# Substitutions in a minibinder against chloroplast ribosomal protein L18

Target, the chloroplastic 50S ribosomal protein L18 from Mesangiospermae: MVILPTAKPGRITKVLKPYILKMHFSNKYVSAQVIHEPTATIASAASSQEKALRSSMQSTGDVAAAAKIGKILGERLLVRDIPAVSVSFKREQRYHGKVKAVVDSLIATGVKLV

Starting minibinder, 88 residues: SEAEREFDRFVDVLMNIMMLADFARKGDEDAAEILSETARRADLDRRRREFERVVRDYEAEGEGAAYIAETREVFRIVMAALERRKAQ

Structure prediction before any mutation:
């Protein structure tokens, strides 16, 4: 069960599904990070603003950039032995476009949805 | 506001179900299993009542009308999908 069906999220959910993907977008960049919720720390992240990635990216804020960032983040997660994430959507984020590109590319690396 | 945060948490749940449905449609067996279990355990009447309460509390703040309208449509789609899986 990826999502708790109750109105009261519990501490058990945070222990069982501790890694949360959060995404940020602007006209100029795509950024995604995976938070370890129990400690409130960033476990891994990727952004089109990273100097090493900007030189290899034709654009930094579109769907193609989102897909690349999703792939890179997925690879970074697997290097750190983080095999699964849950997704947190902001109010402006729908599962389409750039959001879909980040998620789909991340999962395509072999990271699982939980 | 607390009403707004509760509404946003509800929307996040709906978006996750939409995402899982897309993965299941594309053949992801893990996503399909999660959806089937979600549908099997769901009390759909209670979910409808909870959605209406959450909407009412947020509407009372007098903003977000377009966002609320979009969320009602998403809720309808999600509930129909869960009903179909529950019937299987």
């Amino acid at each position: 069960m990826v999502i708790l069906p109750t109105a009261k999220p519990g501490r058990i959910t945070k222990v069982l599904k501790p890694y949360i993907l959060k995404m940020h977008f602007s006209n100029k960049y795509v950024s995604a990070q995976v938070i370890h919720e129990p400690t409130a720390t960033i476990a891994s992240a990727a952004s089109s603003q990273e100097k090493a990635l900007r030189s290899s990216m034709q654009s930094t804020g579109d769907v193609a950039a989102a897909a690349k960032i999703g792939k890179i983040l997925g690879e970074r997660l697997l290097v750190r032995d983080i095999p699964a994430v849950s997704v947190s959507f902001k109010r402006e984020q729908r599962y389409h476009g750039k959001v879909k590109a980040v998620v789909d590319s991340l999962i395509a690396t072999g990271v699982k949805l939980v | 506001s607390e009403a707004e945060r509760e509404f946003d948490r509800f929307v996040d749940v709906l978006m996750n179900i939409m995402m899982l449905a897309d993965f299941a449609r594309k053949g992801d067996e893990d996503a399909a299993e999660i959806l089937s279990e979600t549908a099997r355990r769901a009390d759909l009447d209670r979910r409808r009542r909870e959605f209406e309460r959450v909407v009412r509390d947020y509407e009372a703040e007098g903003e977000g009308a377009a966002y609320i309208a979009e969320t009602r449509e998403v809720f309808r789609i999600v509930m129909a999908a869960l009903e179909r899986r529950k019937a299987q």

The target site ran from a strand at Ser86 to Ser88, through a loop bearing Phe89, Arg91, Arg94 and Tyr95, to a helix presenting Lys100, Val103, Asp104 and Ile107. It also included the tail from Lys112 to Val114. The binder met this largely hydrophobic and basic surface mainly through helix 1.

All structures and outcomes were computed, with each substitution's effect inferred from a predicted interface rather than measured. Each candidate was compared with the parent sequence, the best design at that point.

## Tyr67Ala

Tyr67Ala, in binder helix 4, made the modelled interaction much weaker. The tyrosine had rested against target Arg91, and with alanine the binder could not be placed reliably. The ring probably supported the long arginine side chain in a way a methyl group could not.

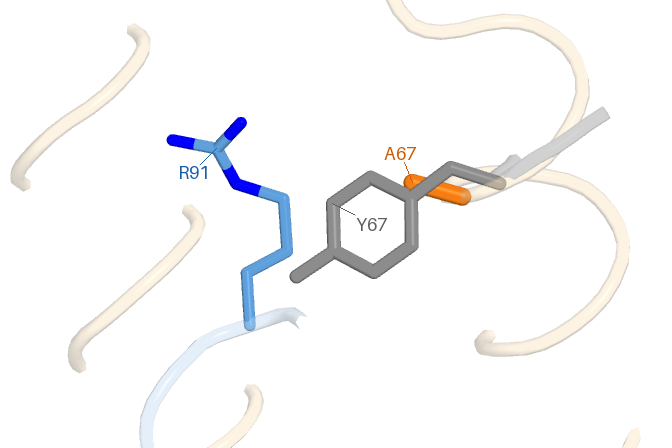
Tyr67Ala beside target Arg91, with the old side chain in gray, the new one in orange and the target in blue. In every panel, a dashed line is a polar contact in that particular model; the description keeps to bonds found in a majority of the models.

## Phe23Arg

The modelled interaction weakened with Phe23Arg in helix 1. Phenylalanine had covered target Val103, Asp104, Ile107 and Leu113. Arginine kept Ile107 and formed a salt bridge with Asp104, but gave up Val103 and Leu113. The binder also shifted, losing some packing on target Phe89 and Arg91 while gaining a hydrogen bond to Ser88. The new polar contacts apparently did not repay the lost packing.

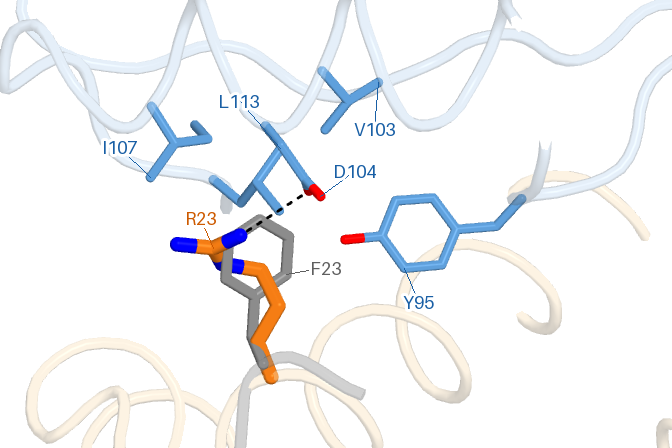
Phe23Arg with target Tyr95, Val103, Asp104, Ile107 and Leu113.

## Met15Glu

Met15Glu in helix 1 sharply weakened the modelled interaction. Methionine had lain against target Phe89 and Arg94, whereas the candidate had no dependable binding geometry. Although glutamate can pair with arginine, a charge against the Phe89 ring was probably a poor exchange for a nonpolar chain.

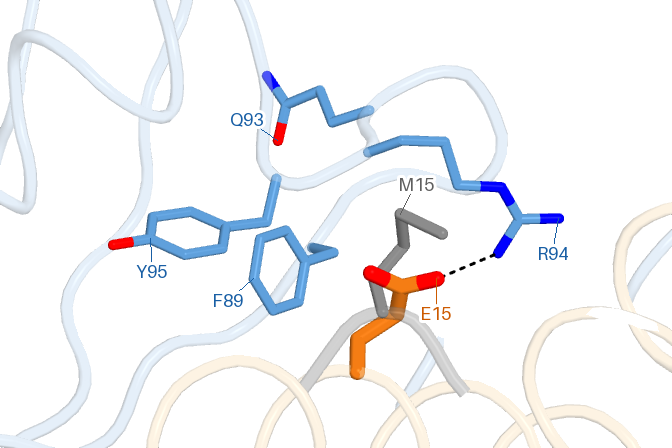
Met15Glu with target Phe89, Gln93, Arg94 and Tyr95.

## Lys26Ala

With Lys26Ala in helix 1, the modelled interaction became far weaker. Lysine had formed a salt bridge with target Asp104 despite lying near the like charge of Lys100. Alanine made no consistent contact, and the binder moved. Whatever repulsion was relieved seemed to matter less than losing the long, charged side chain.

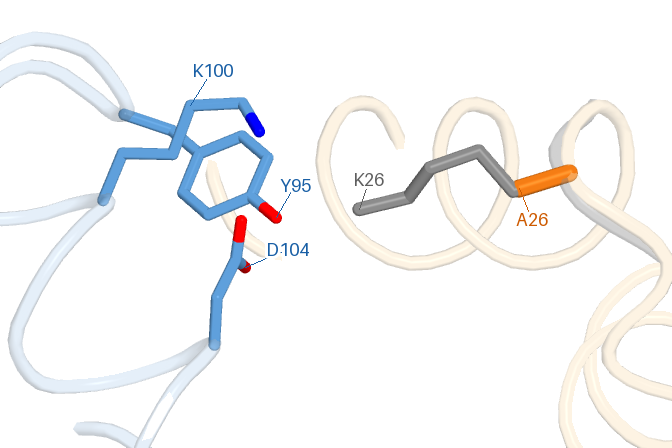
Lys26Ala near target Tyr95, Lys100 and Asp104.

## Met18Leu

The helix 1 substitution Met18Leu left the modelled interaction much weaker. Methionine had only grazed target Tyr95, yet the leucine candidate yielded no trustworthy complex. So marginal a contact did not explain so large a loss.

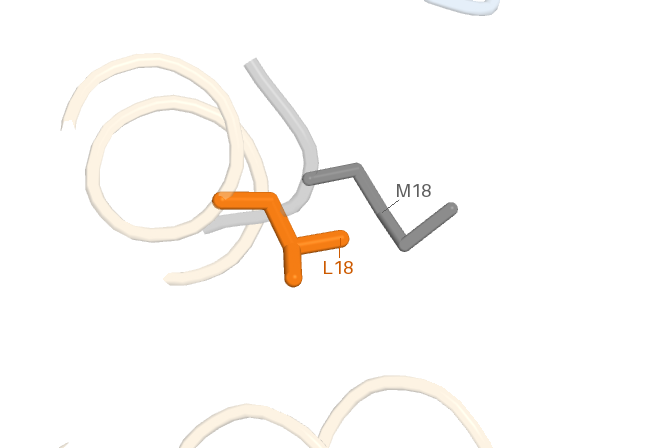
Met18Leu on the binder, with no target residue near enough to draw.

## Met19Val

Met19Val in helix 1 gave a weaker modelled interaction. Methionine had reached target Val87, Phe89, Tyr95, Val103 and Leu113, of which valine retained only Tyr95 and Leu113. As the binder shifted, its Asp30 gained packing on target Lys112, but other residues lost contact with target Phe89 and Val103. Valine was probably too short to span this hydrophobic patch.

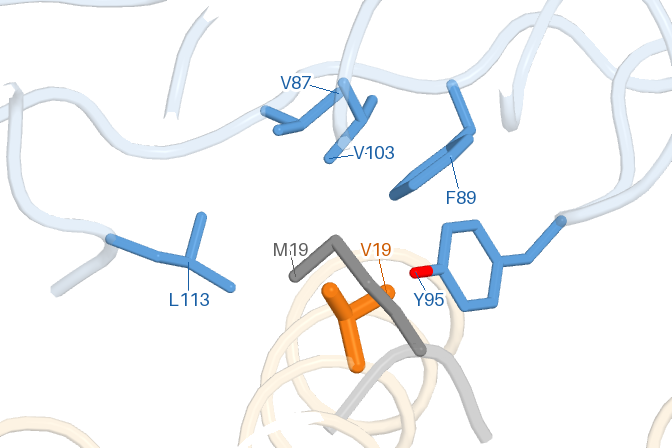
Met19Val among target Val87, Phe89, Tyr95, Val103 and Leu113.

## Met19Arg

At the same position, Met19Arg weakened the modelled interaction greatly, and no reliable arrangement emerged. Arginine has ample length, but in methionine's place it would carry a charge into mostly nonpolar surroundings. The cost of stripping water from that charge was a likely cause.

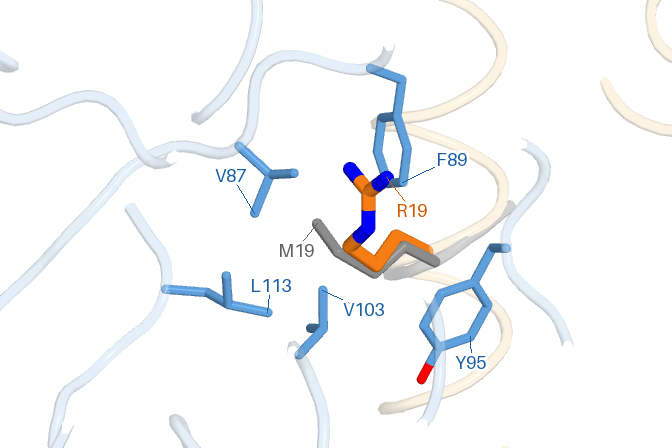
Met19Arg overlaid on the parent pose, with target Val87, Phe89, Tyr95, Val103 and Leu113.

## Lys26Trp

The modelled interaction was far weaker with Lys26Trp, and the binder's placement became uncertain. Tryptophan, like alanine, could not reproduce the salt bridge to target Asp104. Losses with both a small and a large neutral residue suggested that lysine's charge or flexibility counted for more than bulk.

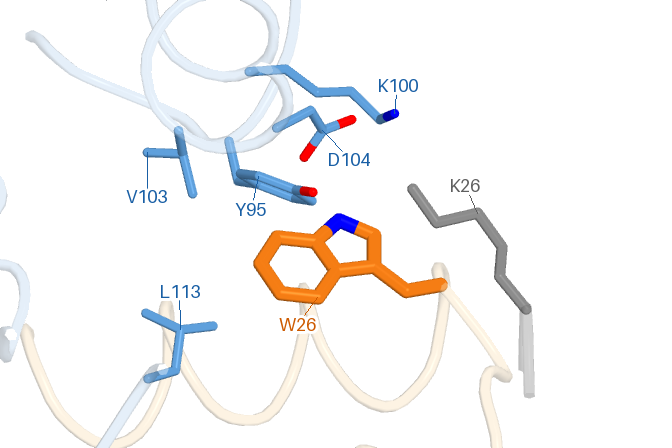
Lys26Trp overlaid on the parent pose, with target Tyr95, Lys100, Val103, Asp104 and Leu113.

## Met19Phe

Met19Phe produced a much weaker modelled interaction, with no well-defined complex. Phenylalanine preserved the hydrophobic character, so shape was the likelier problem. A rigid ring may not have fitted where methionine had threaded among target Phe89, Tyr95 and Leu113.

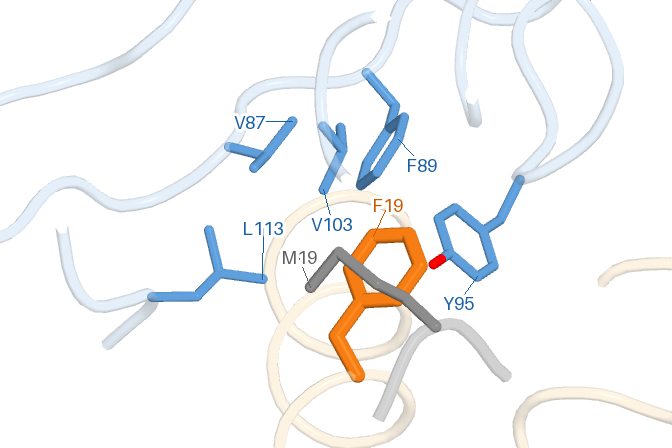
Met19Phe among target Val87, Phe89, Tyr95, Val103 and Leu113.

## Asp8Ser

Asp8Ser, early in helix 1, made the modelled interaction far weaker. Aspartate had both touched target Arg91 and formed a salt bridge with it. The serine candidate could not be positioned with confidence, plausibly because a neutral hydroxyl could not replace that charge pair.

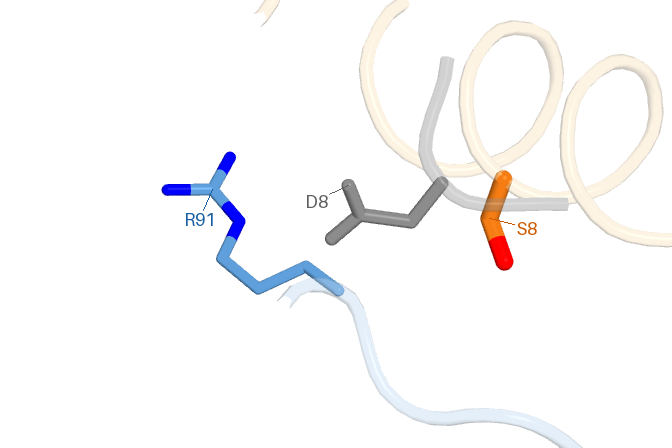
Asp8Ser overlaid on the parent pose, with target Arg91.

## Ile34Glu

A large weakening of the modelled interaction followed Ile34Glu in helix 2. Isoleucine had just brushed target Leu113, and glutamate left no credible placement to inspect. The contacts did not account for the result, though a charge may have been unwelcome beside the target's hydrophobic tail.

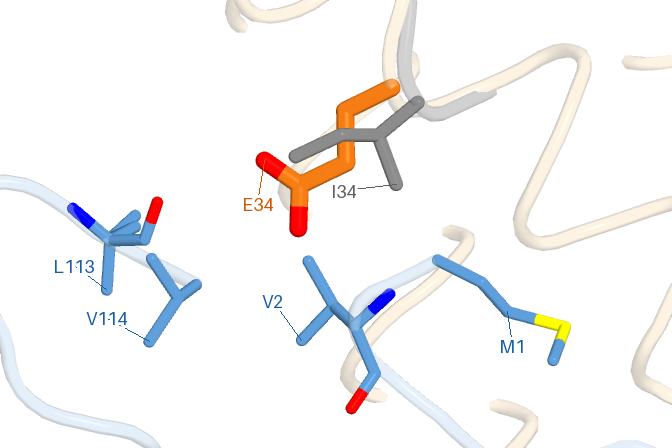
Ile34Glu overlaid on the parent pose, with target Met1, Val2, Leu113 and Val114.

## Met19Trp

Met19Trp made the modelled interaction much weaker and left the binding geometry unresolved. The indole was probably too bulky for the space methionine had occupied. Together with valine, arginine and phenylalanine, it pointed to a need for reach, flexibility and nonpolar character at once.

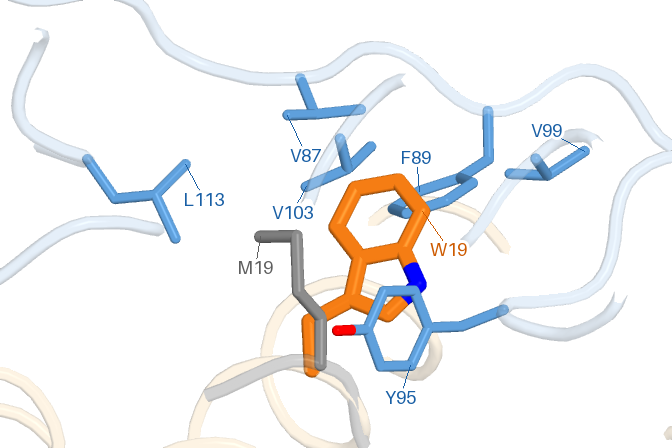
Met19Trp overlaid on the parent pose, with target Val87, Phe89, Tyr95, Val99, Val103 and Leu113.

## Glu70Phe

In helix 4, Glu70Phe strongly weakened the modelled interaction. Glutamate had made only glancing contact with target Arg94, and the candidate had no reliable orientation. Losing an acid near the basic loop may have mattered, but direct contacts explained little. The starting design remained the parent sequence.

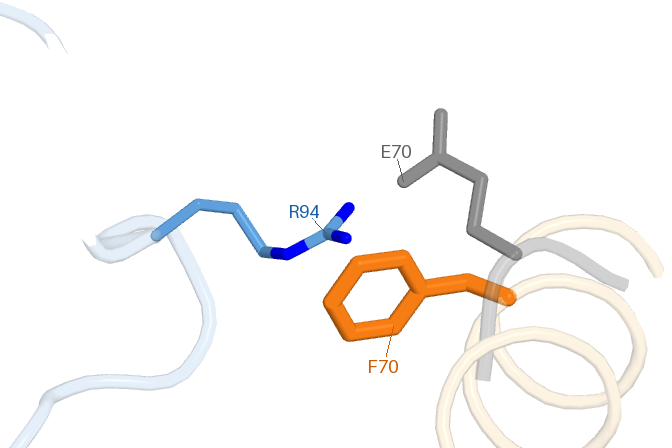
Glu70Phe overlaid on the parent pose, with target Arg94.

## Glu4Gly

Glu4Gly, near the start of helix 1, made the modelled interaction stronger. Glutamate had packed against target Arg91 and formed a salt bridge with it, while glycine scarcely reached it. The binder shifted: its Asp12 gained a hydrogen bond to target Ser88, its Asn16 settled against target Val87, and its Asp30 met target Lys112. Binder Asp12 and Asn16 lost their packing on target Phe89, as did binder Met19 on target Val103.

The gain may have come from this reseating, since the local loss of a salt bridge did not explain it. This candidate became the parent sequence.

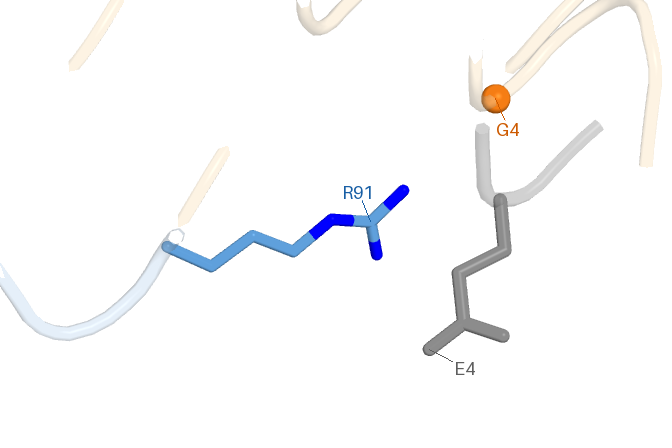
Glu4Gly beside target Arg91.

## Val11Arg

On the Glu4Gly parent, Val11Arg in helix 1 strengthened the modelled interaction. Valine had made no lasting target contact, whereas arginine hydrogen-bonded to the backbone of target Lys90 and Gln93. Its long side chain is well suited to reaching loop carbonyls. These bonds apparently outweighed the nearby positive charge of target Arg94 and the loss of packing by binder Ile34 on target Val114 and binder Tyr67 on target Arg94. The substitution was carried forward.

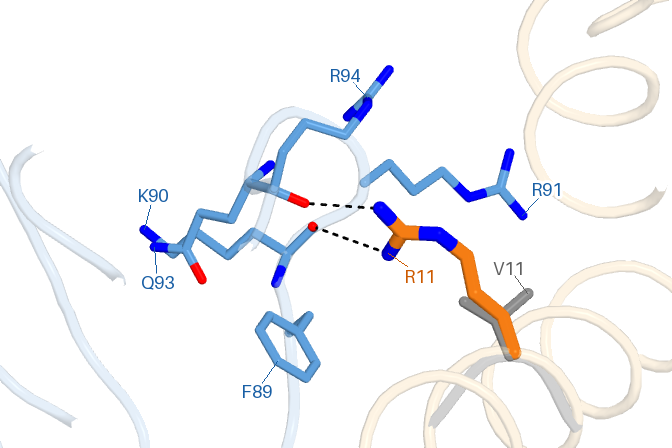
Val11Arg with target Phe89, Lys90, Arg91, Gln93 and Arg94.

## Ile34Met

Added to Glu4Gly and Val11Arg, Ile34Met left the modelled interaction essentially unchanged. Isoleucine had skimmed target Leu113 and Val114, and methionine lay more fully against Val114 without evident benefit. Set beside the glutamate result on the earlier parent, this suggested a preference for a nonpolar residue here. The parent sequence kept Ile34.

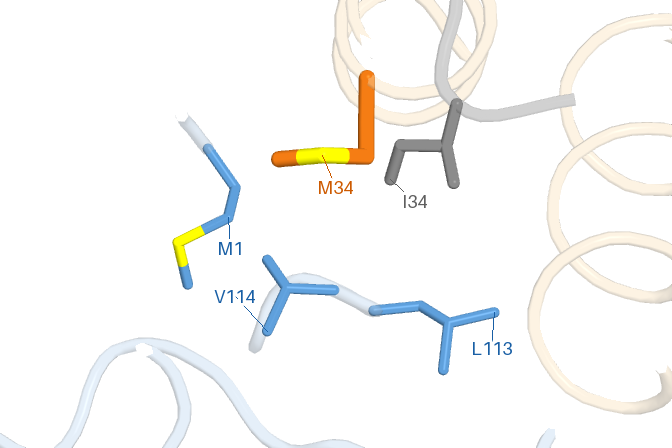
Ile34Met near target Met1, Leu113 and Val114.

## The resulting design

The best design combined Glu4Gly and Val11Arg. Its interface was confidently predicted, and its modelled interaction was much stronger than that of the starting design.

Final sequence: SEAGREFDRFRDVLMNIMMLADFARKGDEDAAEILSETARRADLDRRRREFERVVRDYEAEGEGAAYIAETREVFRIVMAALERRKAQ

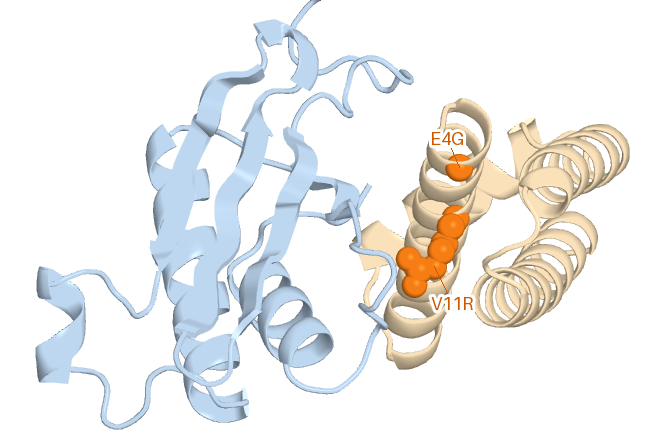
The final complex, with the target in pale blue, the binder in pale orange and the Glu4Gly and Val11Arg substitutions as orange spheres.

## What this target wants from a binder

The predictions favored a hydrophobic face on binder helix 1: Met15 against target Phe89 and Arg94, flexible Met19 among target Val87, Phe89, Tyr95 and Leu113, and aromatic Phe23 over target Val103, Ile107 and Leu113.

Around target Arg91, they favored an acid at binder position 8, a tyrosine at 67, and glycine over glutamate at 4, where the final design made a backbone hydrogen bond. Arginine at binder position 11 suited the loop's backbone despite the positive surroundings. Binder Asp12, Asn16 and Tyr58 supplied further hydrogen bonds but were never varied. Lysine was preferred at binder position 26, although its salt bridge to target Asp104 was absent from the final complex, leaving the reason uncertain.

The predictions disfavored charges on the hydrophobic face and short or aromatic replacements for binder Met19. They also argued against treating lightly contacting residues as free to change: binder Met18 was better retained, position 34 better kept nonpolar, and Glu70, which paired with target Arg94 in the final complex, better left acidic.